# A nanobody interface with an Anaerobiospirillum pyrophosphohydrolase

The target is a (deoxy)nucleoside triphosphate pyrophosphohydrolase from Anaerobiospirillum, possibly one domain of it: MADTKKNIKVAAALITQGDKFLIAKRAIGRHLADFWEFPGGKIEKGETASEACRREILEELNCRVSVDSYFLSCHHEYEDLTVDLDLYICHLLDGEEPQLSDSHSELQFITADEMDNFGFAPADYDFLPKVKDFMKAAERCNQTFEKLKQEQLTVLKNIKKCVNIHLL

The starting binder is a nanobody (VHH): QVQLVESGGGMVQPGGSLRLSCAASGFTVSSKDMSWVRRAPGKGPEWVSTIYSSGGKTSYADSVKGRFTISRDNAKNTLYLQMNSLKPEDTALYYCATDLHKYSYKPPHWGQGTQVTVSS

Modelled complex:
């Protein structure tokens, strides 16, 4: 009630591609230069969090995403302001590819197992374990699907040998 | 003039302990969010820990939780990092910093760093 700190609201994107997700290295000249982050930015007046997410990705990475679902929210309290962050699961639209702009010096799609190789901005550590768990689960689901595809292909090859039929 | 001077680094065997100090001048350490950041050889910065000005709440990177403790001594105007159960992957140049968050309009201040080397 007596708290007069400024509050800002932020939307960020977990842009997935299979069992990988996009991280971006903050550019030289910005606060926390060389730290890695999930791209995003402030939610503007009259904008939903998912609208902000799409707009920020277009502005920062010159690509378009679809917002698939809400994932999580975090509250951060700093000496001079508070931040409410919403993280959304997203995917690139067909034919889209993220590109560098003035905001970032490097972009990389990584797996959950690779996360420990990167130094993230401090606030992101509140949710990194949840991202890791989510992406590990997605990786297991993908691997299970690929195993089922290979088992089906092996069965078809064995049928082909028995009846001398060639399949695609 | 804001200045931060780190000390207390050195060589230690795996499983050992070190206590890093960051002596501050030009401001009161309790008035700012204060952080430790490390850089391993050939790697970018990795945030380690923050102690917040409000209430003295602390936070830690997952890789150091339970092993490292951030603290401050207001009478000495000094920030500390107690590092226990050290591992070779903790080898890095350790810096203290002010205002280390993406949404600050104030530039962070950094010390020069103190080297920690963990090897058998």
């Amino acid at each position: 009630m007596a708290d007069t700190k400024k509050n800002i609201k932020v939307a960020a994107a977990l842009i997935t591609q299979g069992d990988k997700f996009l991280i971006a290295k903050r550019a030289i000249g910005r606060h926390l230069a060389d730290f890695w982050e999930f791209p995003g930015g402030k939610i503007e007046k009259g904008e939903t969090a998912s609208e902000a997410c799409r707009r920020e990705i277009l502005e920062e990475l010159n690509c378009r995403v679809s917002v698939d679902s809400y994932f999580l929210s975090c509250h951060h309290e700093y000496e001079d302001l508070t931040v409410d962050l919403d993280l959304y699961i997203c995917h690139l639209l067909d034919g889209e590819e993220p590109q560098l702009s003035d905001s970032h010096s490097e972009l990389q799609f990584i797996t959950a197992d690779e996360m420990d190789n990167f130094g993230f901005a401090p606030a992101d550590y509140d949710f990194l374990p949840k991202v890791k768990d989510f992406m590990k689960a997605a990786e297991r689901c993908n691997q299970t699907f690929e195993k089922l595809k290979q088992e089906q292909l092996t069965v078809l090859k064995n049928i082909k040998k028995c009846v001398n039929i060639h399949l695609l | 003039q804001v200045q931060l001077v780190e000390s207390g680094g050195g060589m230690v065997q795996p499983g050992g302990s070190l206590r890093l100090s960051c002596a501050a001048s030009g401001f009161t350490v309790s008035s700012k969010d204060m952080s430790w950041v490390r850089r391993a050889p050939g790697k970018g910065p990795e945030w380690v820990s923050t102690i917040y000005s409000s209430g003295g709440k602390t936070s830690y990177a997952d890789s150091v939780k339970g092993r490292f403790t951030i603290s401050r001594d207001n009478a000495k105007n000094t920030l500390y990092l107690q590092m226990n159960s050290l591992k070779p992957e903790d080898t890095a140049l350790y810096y203290c910093a002010t205002d280390l968050h993406k949404y600050s309009y104030k530039p962070p201040h950094w010390g020069q760093g103190t080297q920690v080397t963990v090897s058998s």

The site combines a hydrophobic patch (target I8, V10, L81 and V83), an acidic loop (target Y78, E79 and D80) and a loop running from target H31 to F35. The binder's CDR3 reaches all three, while CDR1 and CDR2 meet the acidic loop. In the binder's framework, V37 and P45 rest against target F35, and W47 against target P122 and Y125.

Numbering is sequential along each chain and follows no antibody scheme. Residues belong to the binder unless assigned to the target, and each mutant is made from and compared with the incumbent, the best design so far. All structures and binding outcomes here are computed, not measured.

## CDR1 and CDR3 between the target loops

With D33->V, predicted binding moves downward from the starting design. D33 lies against target E79 and hydrogen-bonds to its backbone, which a valine side chain cannot do. Losing that bond is a plausible cause, although the mutant cannot be placed reliably on the target.

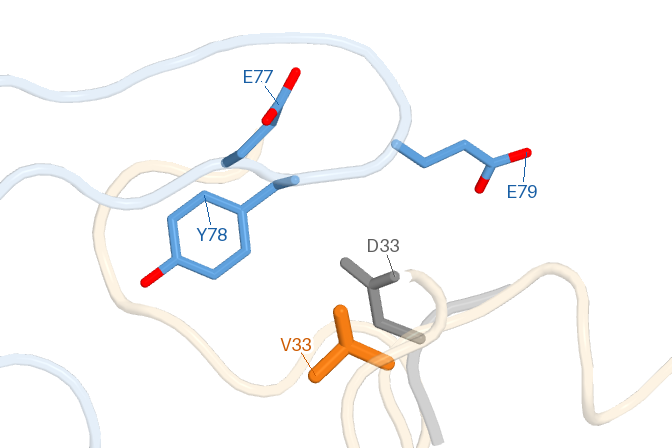
D33->V beside target E77, Y78 and E79, with the old side chain in gray, the new one in orange and target residues in blue. The close-ups each come from a single predicted structure, whose polar contacts are dashed; some don't hold up in repeat predictions, and the text doesn't count them.

After H101->S + P108->A, affinity is expected to decrease. H101 sits against target Y78 and L81 and hydrogen-bonds to target D80, while P108 touches target H31. Serine is probably too short to replace the histidine ring, but the mutant's placement is uncertain and neither substitution can be blamed alone.

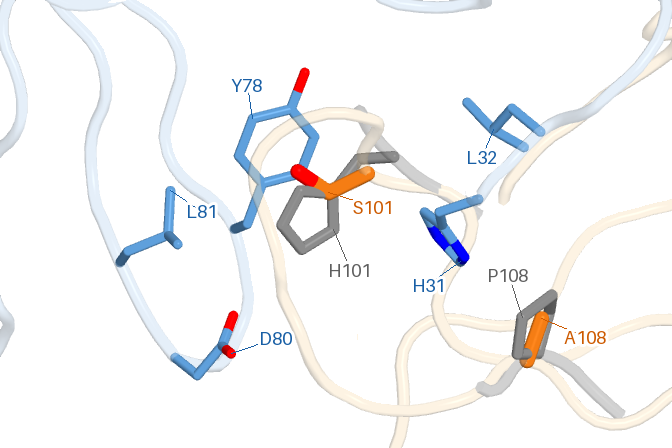
H101->S + P108->A with target H31, L32, Y78, D80 and L81.

L100->W counts as a heavy loss for predicted binding. The leucine fits against target L32 and P122, a nonpolar setting suited to an aliphatic side chain. No dependable pose emerges for the mutant, so crowding by the larger indole remains an inference.

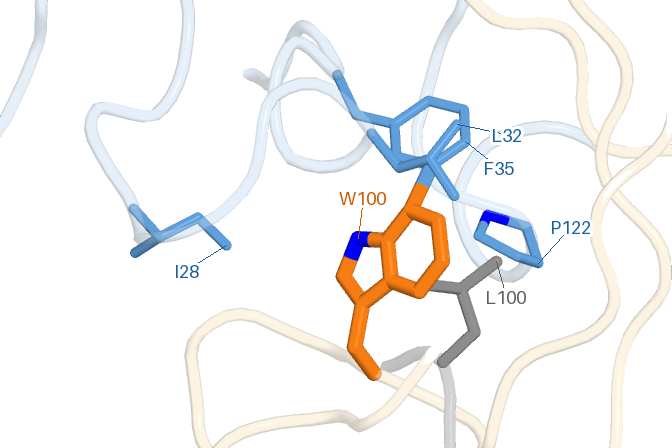
L100->W with target I28, L32, F35 and P122.

## CDR3 and the hydrophobic patch

The Y105->D mutant, set against the incumbent, is predicted to be a stronger binder and takes its place. The tyrosine only grazes target H31 and D80, and the aspartate grazes just the former, so direct contacts do not explain the gain. Elsewhere, K32 acquires packing and a salt bridge with target E79, and the D33 backbone gains a hydrogen bond to the same residue. The benefit may therefore be indirect, through a better seating of CDR1.

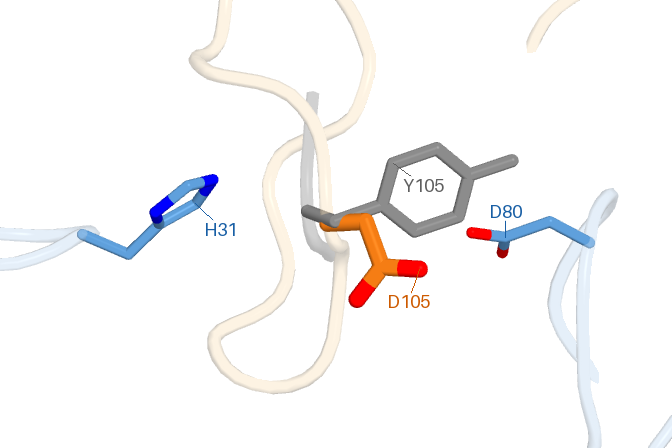
Y105->D with target H31 and D80.

Modelled binding moves upward with Y103->W + P108->A, and both substitutions are carried forward alongside D105. Y103 contacts target I8, V10, L81 and V83; tryptophan keeps these and also reaches target Y78 and A123. Position 108 only brushes target H31 before and after, while a backbone hydrogen bond to that histidine passes from K106 to D99. Fuller coverage of the hydrophobic patch by the indole is an attractive explanation, but the two substitutions are not separated here.

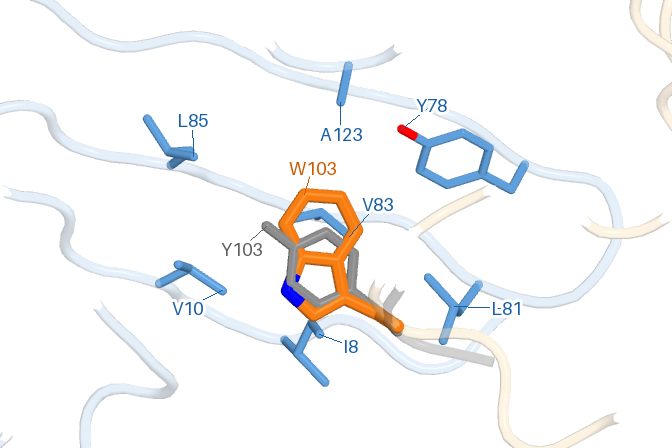
Y103->W with target I8, V10, Y78, L81, V83, L85 and A123.

Given S53->R + L100->F, affinity is expected to fall sharply. In CDR2, position 53 trades a marginal contact with target E79 for one with target H76. Phenylalanine keeps the leucine's contact with target L32 and adds target F35, but the binder adopts a different pose. Together with L100->W, this suggests that position 100 accommodates aromatic bulk poorly, although the arginine may also contribute.

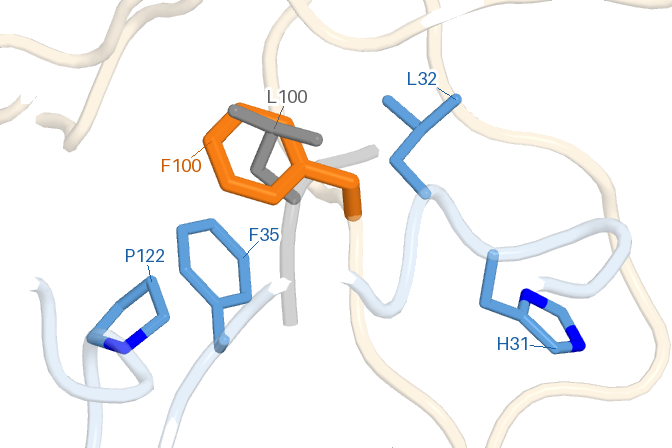
L100->F with target H31, L32, F35 and P122.

## The rim around target E79

K32->R is best called neutral for predicted binding, and the incumbent keeps its lysine. In this background K32 only skims target E79, and arginine does the same. S53 gains contact with that glutamate, while D33 loses both its backbone's hydrogen bond to it and an unfavorable approach of like charges. Conserving a peripheral positive charge seems to leave the balance intact.

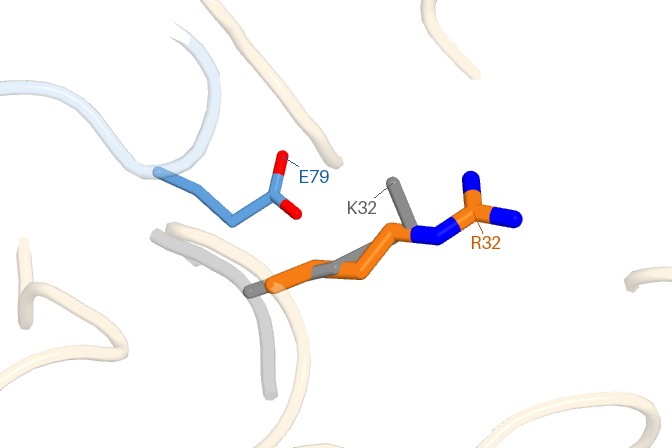
K32->R with target E79.

Set against the incumbent, S53->D + K106->F is predicted to be a much weaker binder. Where S53 hardly touches target E79, aspartate presses a negative charge against it. Phenylalanine removes the salt bridge from K106 to that same glutamate and offers only a glancing contact with target H31. Both substitutions plausibly worsen the electrostatics, in unknown proportions.

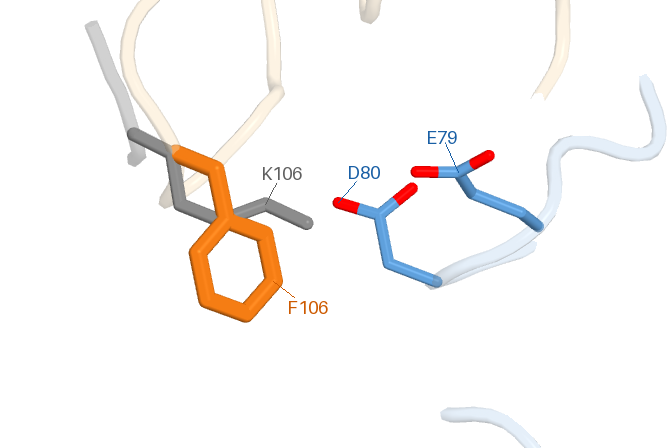
K106->F with target E79 and D80.

## The middle of CDR3

Predicted binding moves steeply downward after S104->D. The small, neutral serine rests against target H31, and the mutant has no reliable pose. A carboxylate next to D105 and near target D80 may concentrate too much negative charge, or may simply fit badly.

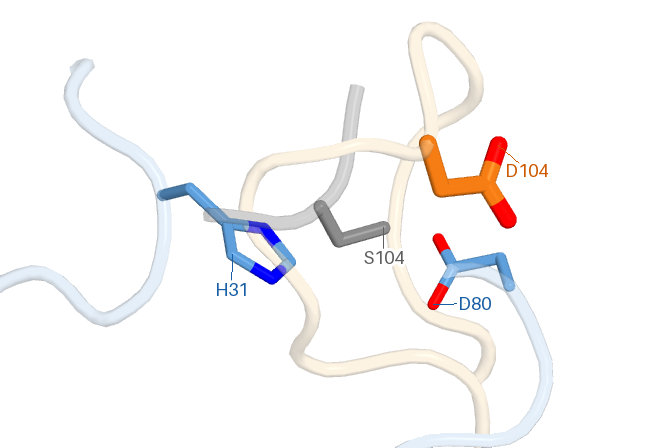
S104->D, laid onto the earlier design's pose, with target H31 and D80.

With W103->I, affinity is expected to decrease greatly. The tryptophan spans the hydrophobic patch and extends to target Y78 and A123, whereas the mutant cannot be positioned with confidence. Isoleucine is also hydrophobic, so the patch appears to need the reach and flat surface that tyrosine and tryptophan provide.

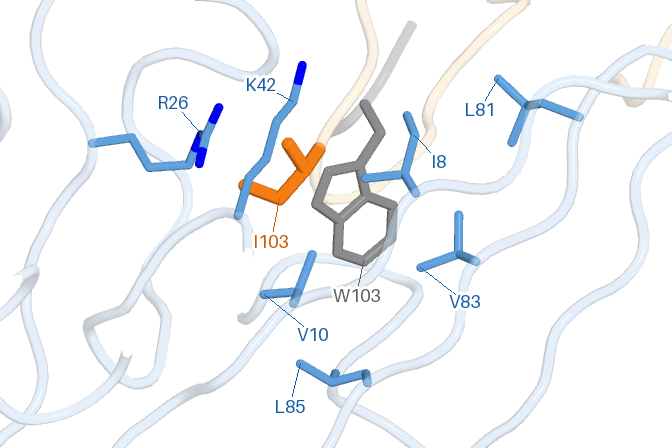
W103->I with target I8, V10, R26, K42, L81, V83 and L85.

## The CDRs along the acidic loop

S31->G + K32->N amounts to a severe loss for predicted binding. Both original CDR1 residues make only marginal contact with target E79, and the mutant's pose is unresolved, so the contacts do not account for the size of the effect. Added flexibility from glycine and the removal of a positive charge near an acidic surface are both possible causes.

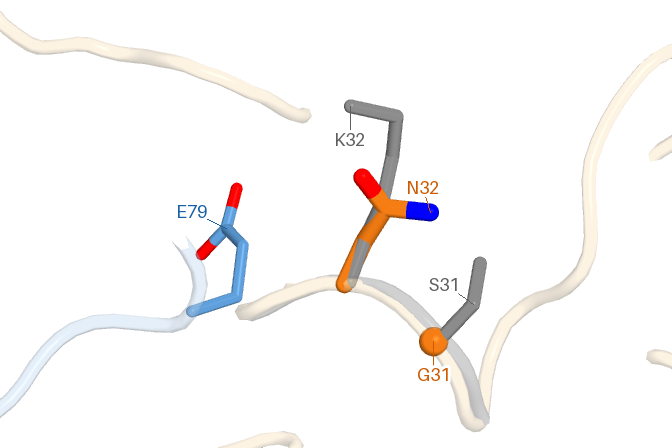
S31->G + K32->N, laid onto the earlier design's pose, with target E79.

The D33->K mutant is computed to be a far weaker binder than the incumbent. D33 lies close to the like charge of target E79, so reversing its charge might seem helpful. However, it also packs against that residue and shares hydrogen bonds with it that involve both backbones. Neither lysine nor valine yields a trustworthy pose, which suggests that the fit of the short aspartate outweighs the repulsion.

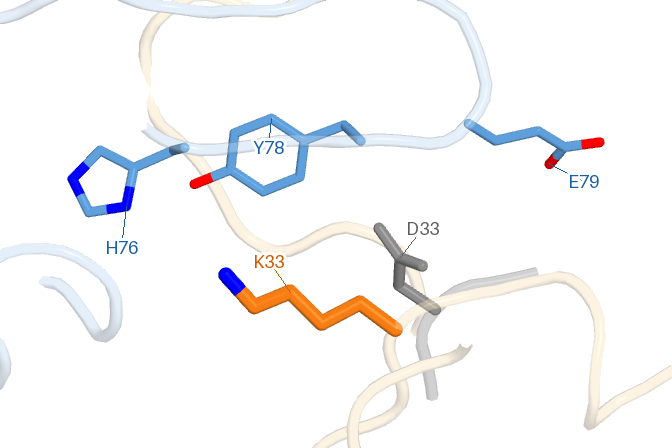
D33->K with target H76, Y78 and E79.

Modelled binding moves downward with S53->H. Histidine makes fuller contact with target E79 than serine does, and W110 gains contact with target F35. Meanwhile, D33 loses its packing and hydrogen bonds with target E79. The larger side chain appears to gain its contact at the expense of a more valuable one.

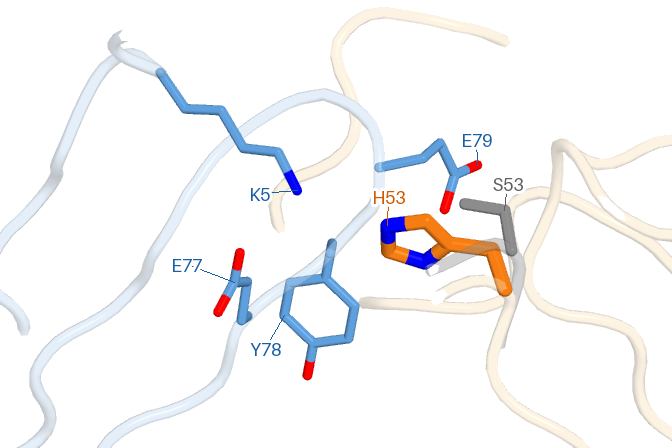
S53->H with target K5, E77, Y78 and E79.

After Y52->R, affinity is expected to drop sharply. The tyrosine's packing against target Y78 gives way to a hydrogen bond from arginine to the backbone of target E77. W110 again reaches target F35, and D33 again loses its hydrogen bonds with target E79. The new contacts apparently cannot repay the lost aromatic packing and the disturbance to CDR1.

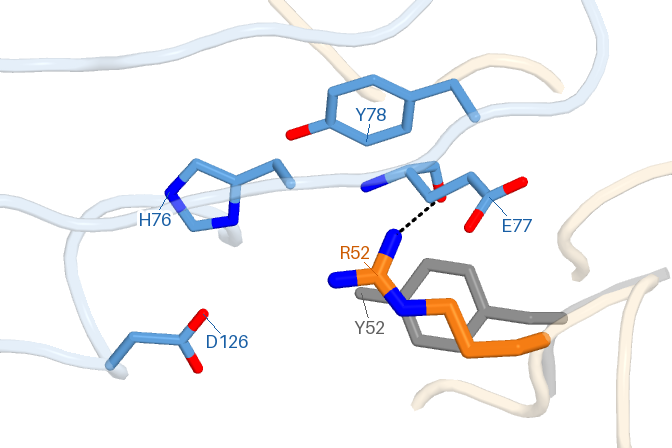
Y52->R with target H76, E77, Y78 and D126.

S53->F + H101->M rates as a large loss for predicted binding. Phenylalanine lies against target Y78 and E79, where serine only grazes the latter. Methionine contacts target P122 and A123, giving up the histidine's packing against target Y78 and L81 and its hydrogen bonds with target H31 and D80. The pose shifts: D33 exchanges its bonds with target E79 for one with target Y78, S54 meets target E77, and K102 bonds to the backbone of target F38. The original hold on the acidic loop seems preferable, though either substitution could be what disrupts it.

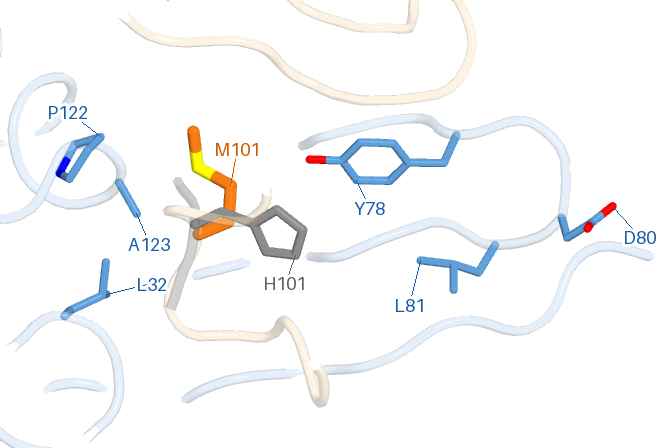
H101->M with target L32, Y78, D80, L81, P122 and A123.

## The interface as a whole

The best design overall carries Y103->W + Y105->D + P108->A. It is predicted to bind far better than the starting design, and its interface is modelled with moderate confidence.

Its sequence is: QVQLVESGGGMVQPGGSLRLSCAASGFTVSSKDMSWVRRAPGKGPEWVSTIYSSGGKTSYADSVKGRFTISRDNAKNTLYLQMNSLKPEDTALYYCATDLHKWSDKPAHWGQGTQVTVSS

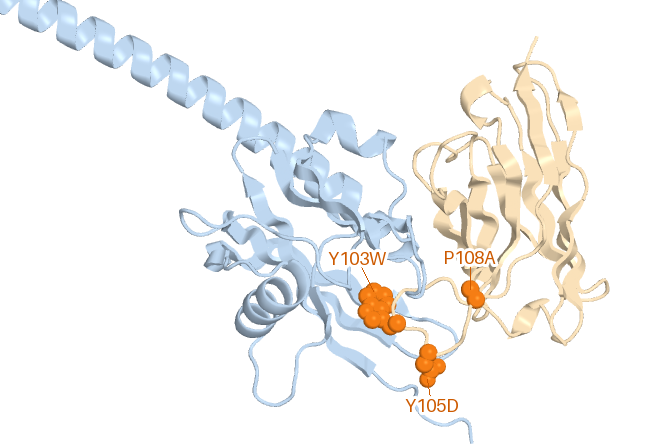
The final complex, with the target in pale blue, the binder in pale orange and the side chains that differ from the start as orange spheres.

The predictions favor a broad aromatic side chain at position 103 over the hydrophobic patch, with tryptophan accompanied by A108 in the best design. They favor aspartate over tyrosine at 105, despite its proximity to target D80. Along the acidic loop, the preferred arrangement has D33 hydrogen-bonded to target E79, an aromatic Y52 against target Y78, H101 bonded to target D80, and K106 in a salt bridge with target E79. The evidence for H101 and K106 comes only from paired substitutions.

Around these positions, the predictions favor leucine at 100, small neutral serines at 53 and 104, and either lysine or arginine at 32. The salt bridge from K102 to target E37 and the framework contacts of V37, P45 and W47 are present in both the starting and final designs, but remain untested.

The changes to avoid, on this computed evidence, are aromatic bulk at 100, a smaller aliphatic residue at 103, an acid at 104, and replacements at 33, 52 or 53 that disturb the hydrogen bonding to target E79, even when they offer a new contact or a complementary charge.